Nanobody mutations against a low-complexity protein from uncultured archaeon A07HR60

The binder covers a patch of loops on a low-complexity protein from uncultured archaeon A07HR60. The surface is mostly polar, with several acidic side chains among asparagines, glycines and other residues.

Target: MTQDDLSIPNSDEISPADIHPNANLSEASLRNANLSGADLRGADLQDANLTAADLRESLLTGADLSNADVEDADFTDAHLENADLPADFDTDR

Starting nanobody (VHH): QVQLQESGGGLVQAGGSLRLSCAVSGITFSDASMYWYRQAPGKQRELVAIIRINGKTKYADSAKGRFTISRDNTKNTVYLQMDNLKPEDTAVYYCNALDSYSEYWGQGTQVTVSS

Numbering runs sequentially along each chain and follows no antibody scheme. Every structure and outcome here is a computed prediction, not a laboratory measurement. Each candidate mutates the reference, the best binder so far, which is initially the starting nanobody.

The first candidate is K58N/S100V/E103A. In CDR2, K58 rests against target N82 and forms a salt bridge with D84. In CDR3, S100 grazes target H20, P21 and N22, and E103 pairs with target R41. In the presence of these mutations, predicted binding is enhanced, and the candidate becomes the reference. N58 hydrogen-bonds to D84 and the N82 backbone, V100 lies against H20, and A103 has no lasting contact. Binder I50 shifts from target N82 to G62. The new contacts may outweigh the lost salt bridges, though no mutation can be credited individually.

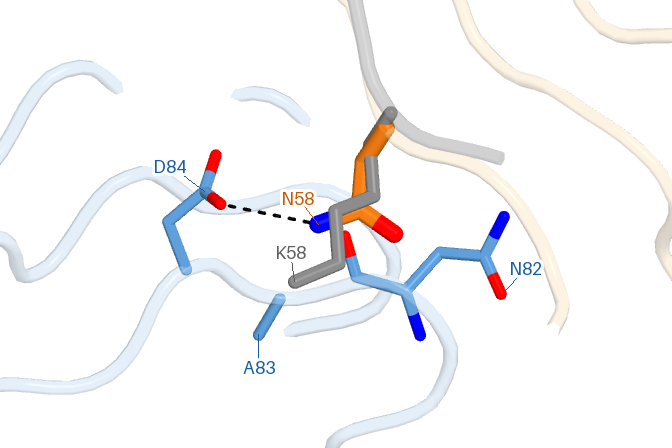
K58N beside target N82, A83 and D84, with the old side chain gray, the new one orange and target residues blue. Dashes in these pictures mark polar contacts in a single prediction; only those that persist from model to model count as bonds in the text.

S33Y/N54D/K56N alters S33, which hydrogen-bonds to target N22, N54, which skims target D44 and Q46, and K56, which bonds to Q46 and pairs with target D64. Upon mutation, the complex is predicted to form far less readily. No reliable binding arrangement emerges. Tyrosine may crowd N22, and a more negative CDR2 may suit the acidic surface poorly.

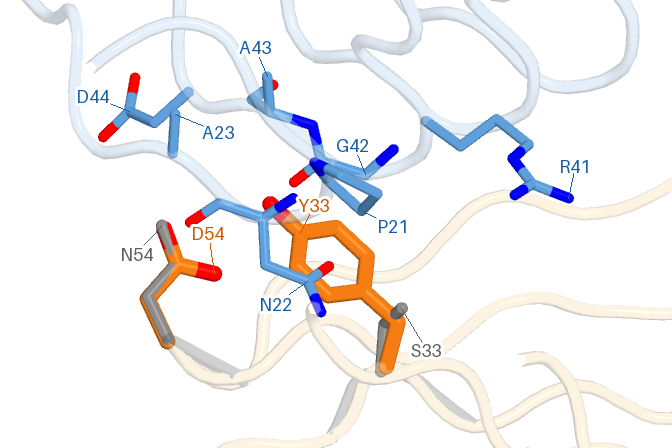
S33Y and N54D overlaid on the reference pose, near target P21 to A23 and R41 to D44.

Y59S removes a CDR2 ring that only brushes target N82. Engineered into the reference, it preserves predicted binding and is not kept. S59 is equally peripheral, while binder N58 adds a hydrogen bond to the target's A83 backbone. The ring seems dispensable.

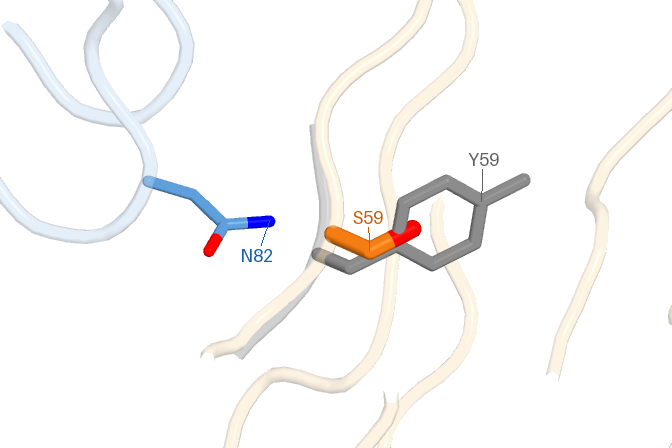
Y59S beside target N82.

D31P/I50M/L98F spans all three CDRs. D31 grazes target N22, I50 meets target G62, and L98 lies against target P21 and R41 while its backbone bonds to N22. With these mutations present, modelled binding is greatly diminished. The binder cannot be placed confidently. Phenylalanine or methionine may fit badly, or proline may distort CDR1.

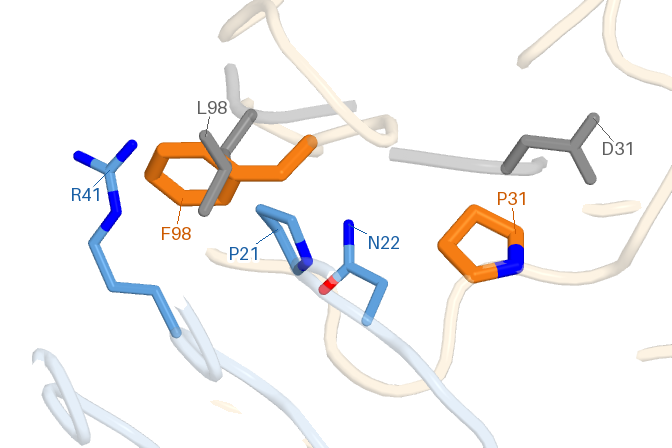
L98F and D31P with target P21, N22 and R41.

D31G/V100A/A103S changes the peripheral D31, the uninvolved A103, and V100, which leans on target H20. Upon mutation, the complex is expected to form about as readily, and the reference stands. G31 skims target N22, S103 skims target R41, and A100 loses the close fit with H20, suggesting that contact matters only modestly.

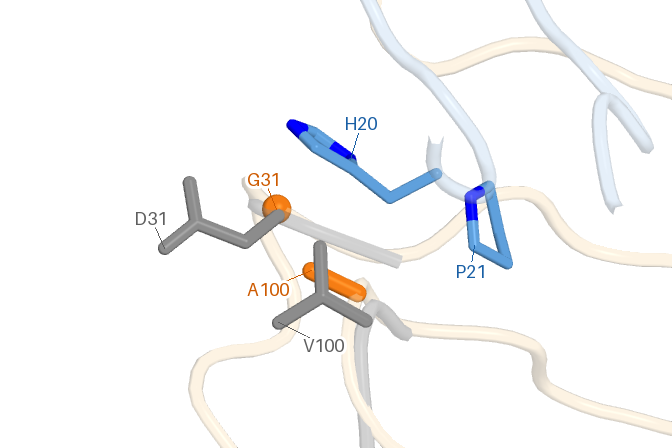
V100A and D31G with target H20 and P21.

I50L moves the branch point of the CDR2 side chain that covers target G62. Built into the reference, it tightens predicted binding and is carried forward. L50 still covers G62, and binder N58 gains a further hydrogen bond to target N82. Leucine's shape may let this neighbor settle more favorably.

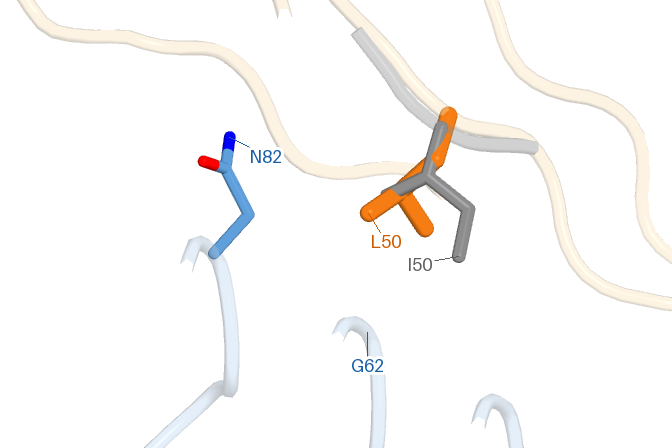
I50L beside target G62 and N82.

K56L/N58K/L98Q replaces the lysine that engages target Q46 and D64, the asparagine bonded to target N82 and D84, and the leucine against target P21 and R41. In their presence, computed binding falls sharply. No dependable geometry is found. Lost polar bonds in CDR2 and lost nonpolar packing in CDR3 could both contribute.

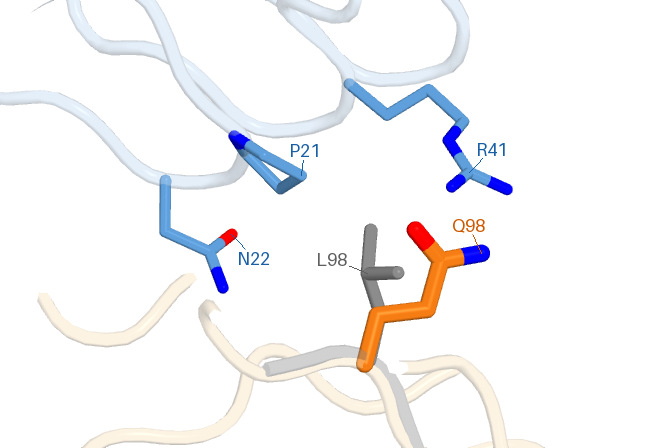
L98Q overlaid on the reference pose, with target P21, N22 and R41.

R52Y/K56Y/N58K changes those same CDR2 positions along with R52, which hydrogen-bonds to the target backbone at G62 and A63, lies along D64 and forms a salt bridge with D84. Upon mutation, the modelled complex forms far less readily. Its geometry is uncertain. Neutral tyrosines probably cannot replace the positive charges facing the aspartates, though N58K may share the blame.

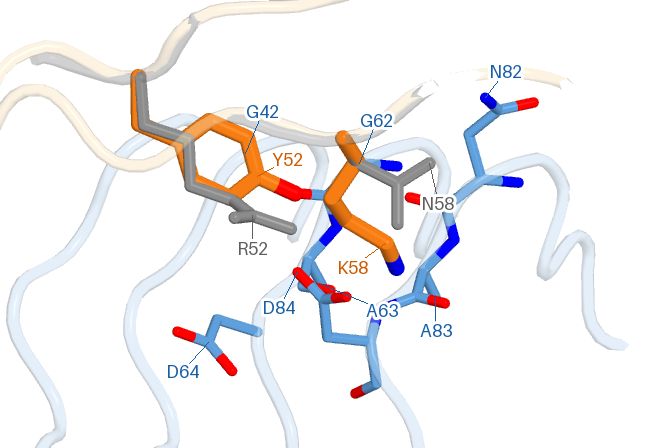
R52Y and N58K overlaid on the reference pose, with target G62 to D64 and N82 to D84.

R52K/I53P/V100A replaces that arginine, its neighbor I53 against target N22, and V100 against target H20. Introduced into the reference, the mutations greatly loosen predicted binding. No convincing placement remains. Since V100A is tolerated in an earlier combination, the shorter lysine or proline's constraint on CDR2 is the likelier cause.

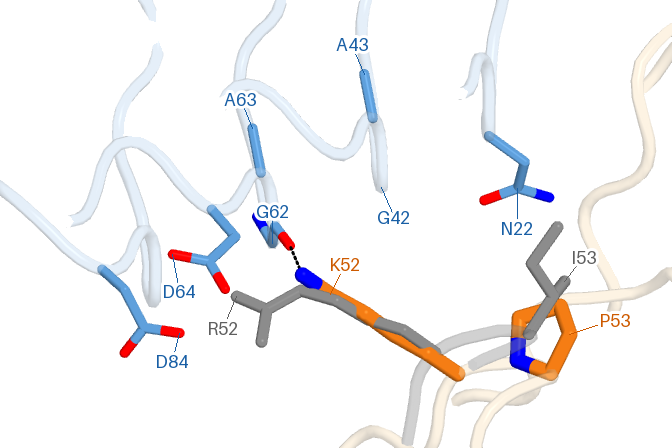
R52K and I53P with target residues including N22, G62, D64 and D84.

L50V/Y59A/D99E changes L50 over target G62, Y59 at the edge of target N82, and D99, which brushes target P21 and N22. In their presence, predicted binding is essentially unaffected, so the reference stays. V50 still meets G62. Binder N58 trades a hydrogen bond to N82 for one to the target's A83 backbone, binder Y35 bonds to the target's T61 backbone, and K56 settles against target Q46. These shifts may offset one another.

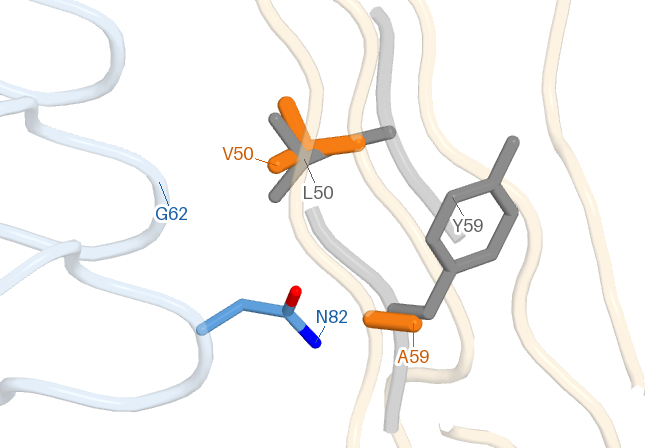
L50V and Y59A with target G62 and N82.

S33V/N58K/V100I alters the binder's hydrogen bonds to target N22, N82 and D84, and its contact with H20. Upon mutation, the complex is predicted to form much less readily. V33 loses its hydrogen bond, K58 exchanges asparagine's bonds for a D84 salt bridge, and I100 only skims H20. Binder L50, K56 and L98 let go of target G62, Q46 and P21, respectively. Although K56 reaches target S66 and the binder's D31 backbone bonds to N22, the scattered losses suggest a poorer seating.

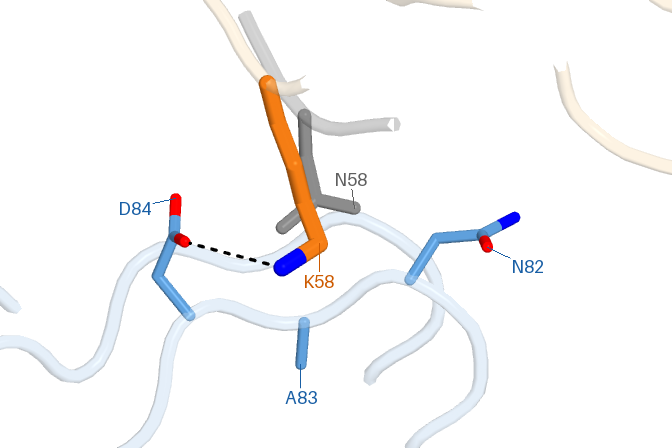
N58K beside target N82, A83 and D84.

T57I/N58Q/D99E lengthens the amide bonded to target N82 and D84, and changes T57 and D99, which lightly touch target D84 and P21/N22, respectively. Engineered into the reference, these mutations loosen modelled binding severely. The binder finds no reliable position. Glutamine may overshoot asparagine's partners, but a cost from T57I cannot be excluded.

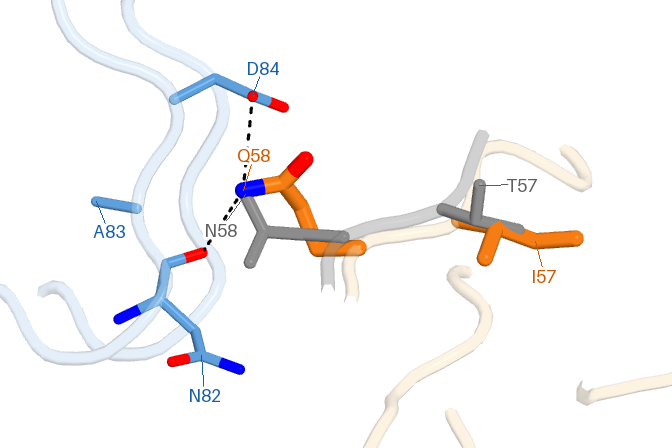
N58Q and T57I with target N82, A83 and D84.

N58S alone shortens the side chain that engages target N82 and D84. In its presence, predicted binding is diminished. S58 keeps only the hydrogen bond to the N82 backbone. Serine apparently lacks the reach and the amide group needed to hold both target residues.

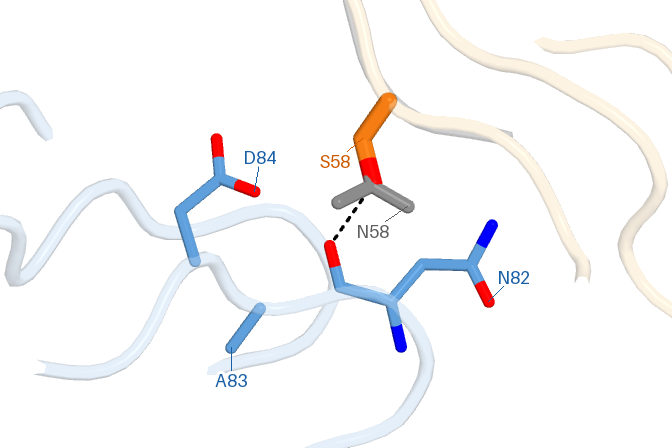
N58S beside target N82, A83 and D84.

R52K alone swaps the arginine spanning target G62, A63, D64 and D84 for another positive residue. Upon this mutation, the computed complex forms far less readily. No trustworthy arrangement results. Charge alone seems insufficient, probably because arginine's flat guanidinium group can donate hydrogen bonds to backbone and carboxylate together.

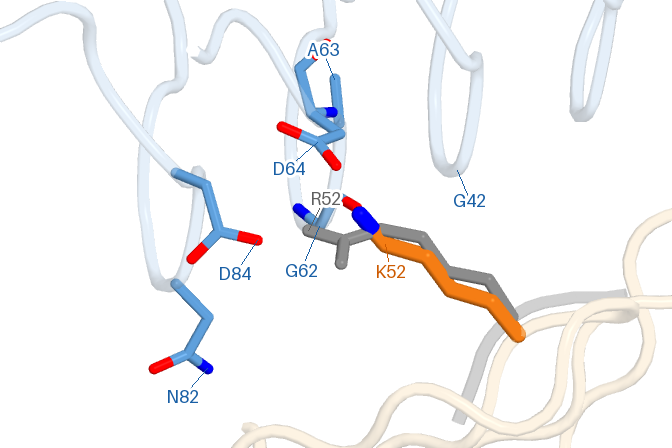
R52K with target G42, G62, A63, D64, N82 and D84.

S33G/L98I/V100I removes the hydroxyl bonded to target N22 and reshapes the CDR3 side chains against target P21, R41 and H20. Added to the reference, the mutations tighten predicted binding, and all are kept. I98 and I100 retain their predecessors' contacts, G33 only grazes N22, and the binder's D31 backbone now bonds to N22. Glycine may let CDR1 approach more closely, but that bond also appears in the S33V candidate, so the contacts do not fully explain the gain.

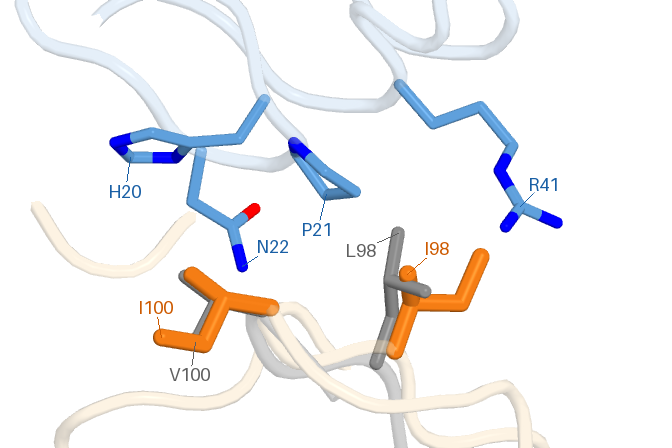
L98I and V100I with target H20, P21, N22 and R41.

R52T/Y59W/I100S replaces the arginine reaching target G62 to D64 and D84, the tyrosine near target N82, and the isoleucine against target H20. In their presence, expected binding drops steeply. The binder's placement is unresolved. Given the R52K result, losing arginine is probably enough to account for this.

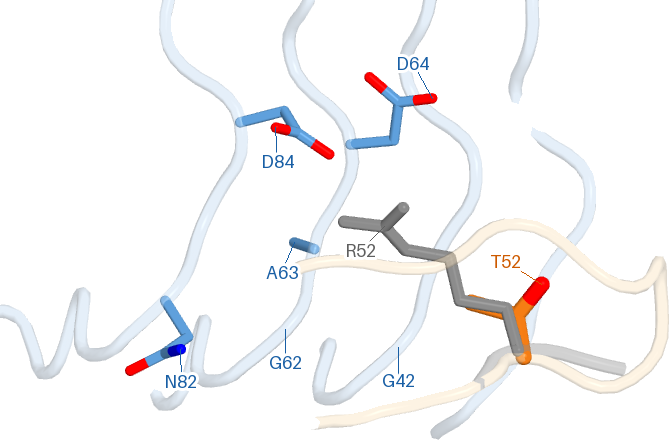
R52T overlaid on the reference pose, with target residues including G62, A63, D64 and D84.

The best design carries S33G/I50L/K58N/L98I/S100I/E103A. It is predicted to bind far better than the starting nanobody, with a confidently modelled interface.

Final nanobody: QVQLQESGGGLVQAGGSLRLSCAVSGITFSDAGMYWYRQAPGKQRELVALIRINGKTNYADSAKGRFTISRDNTKNTVYLQMDNLKPEDTAVYYCNAIDIYSAYWGQGTQVTVSS

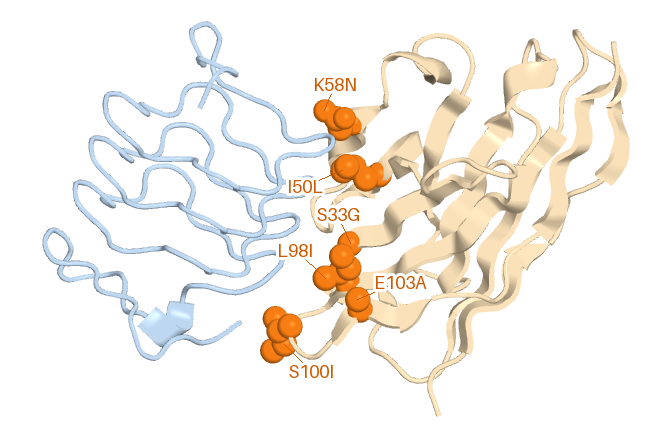
The final complex, with the target pale blue, the binder pale orange and side chains that differ from the start as orange spheres.

The predictions favor a binder whose CDR2 meets the target's aspartates and exposed backbone with precisely fitting polar groups. Single mutations support arginine over lysine at 52, asparagine over serine at 58, and leucine over isoleucine at 50, where valine is also tolerated in combination. K56 pairs with target D64, and every candidate lacking it fares badly, though always with other changes.

Around this core, the favored design uses aliphatic side chains: framework L47 against target E81 and N82, I53 against target N22, I98 against target P21 and R41, and I100 against target H20. The binder's backbone at 31 and 98 holds N22, position 33 appears best kept small, and neither the Y59 ring nor the E103 salt bridge seems necessary. The clearest things to avoid are replacing R52 and shortening N58. Combined mutations also argue, less firmly, against longer residues at 58, larger ones at 33, aromatic or polar ones at 98, and proline at 31 or 53.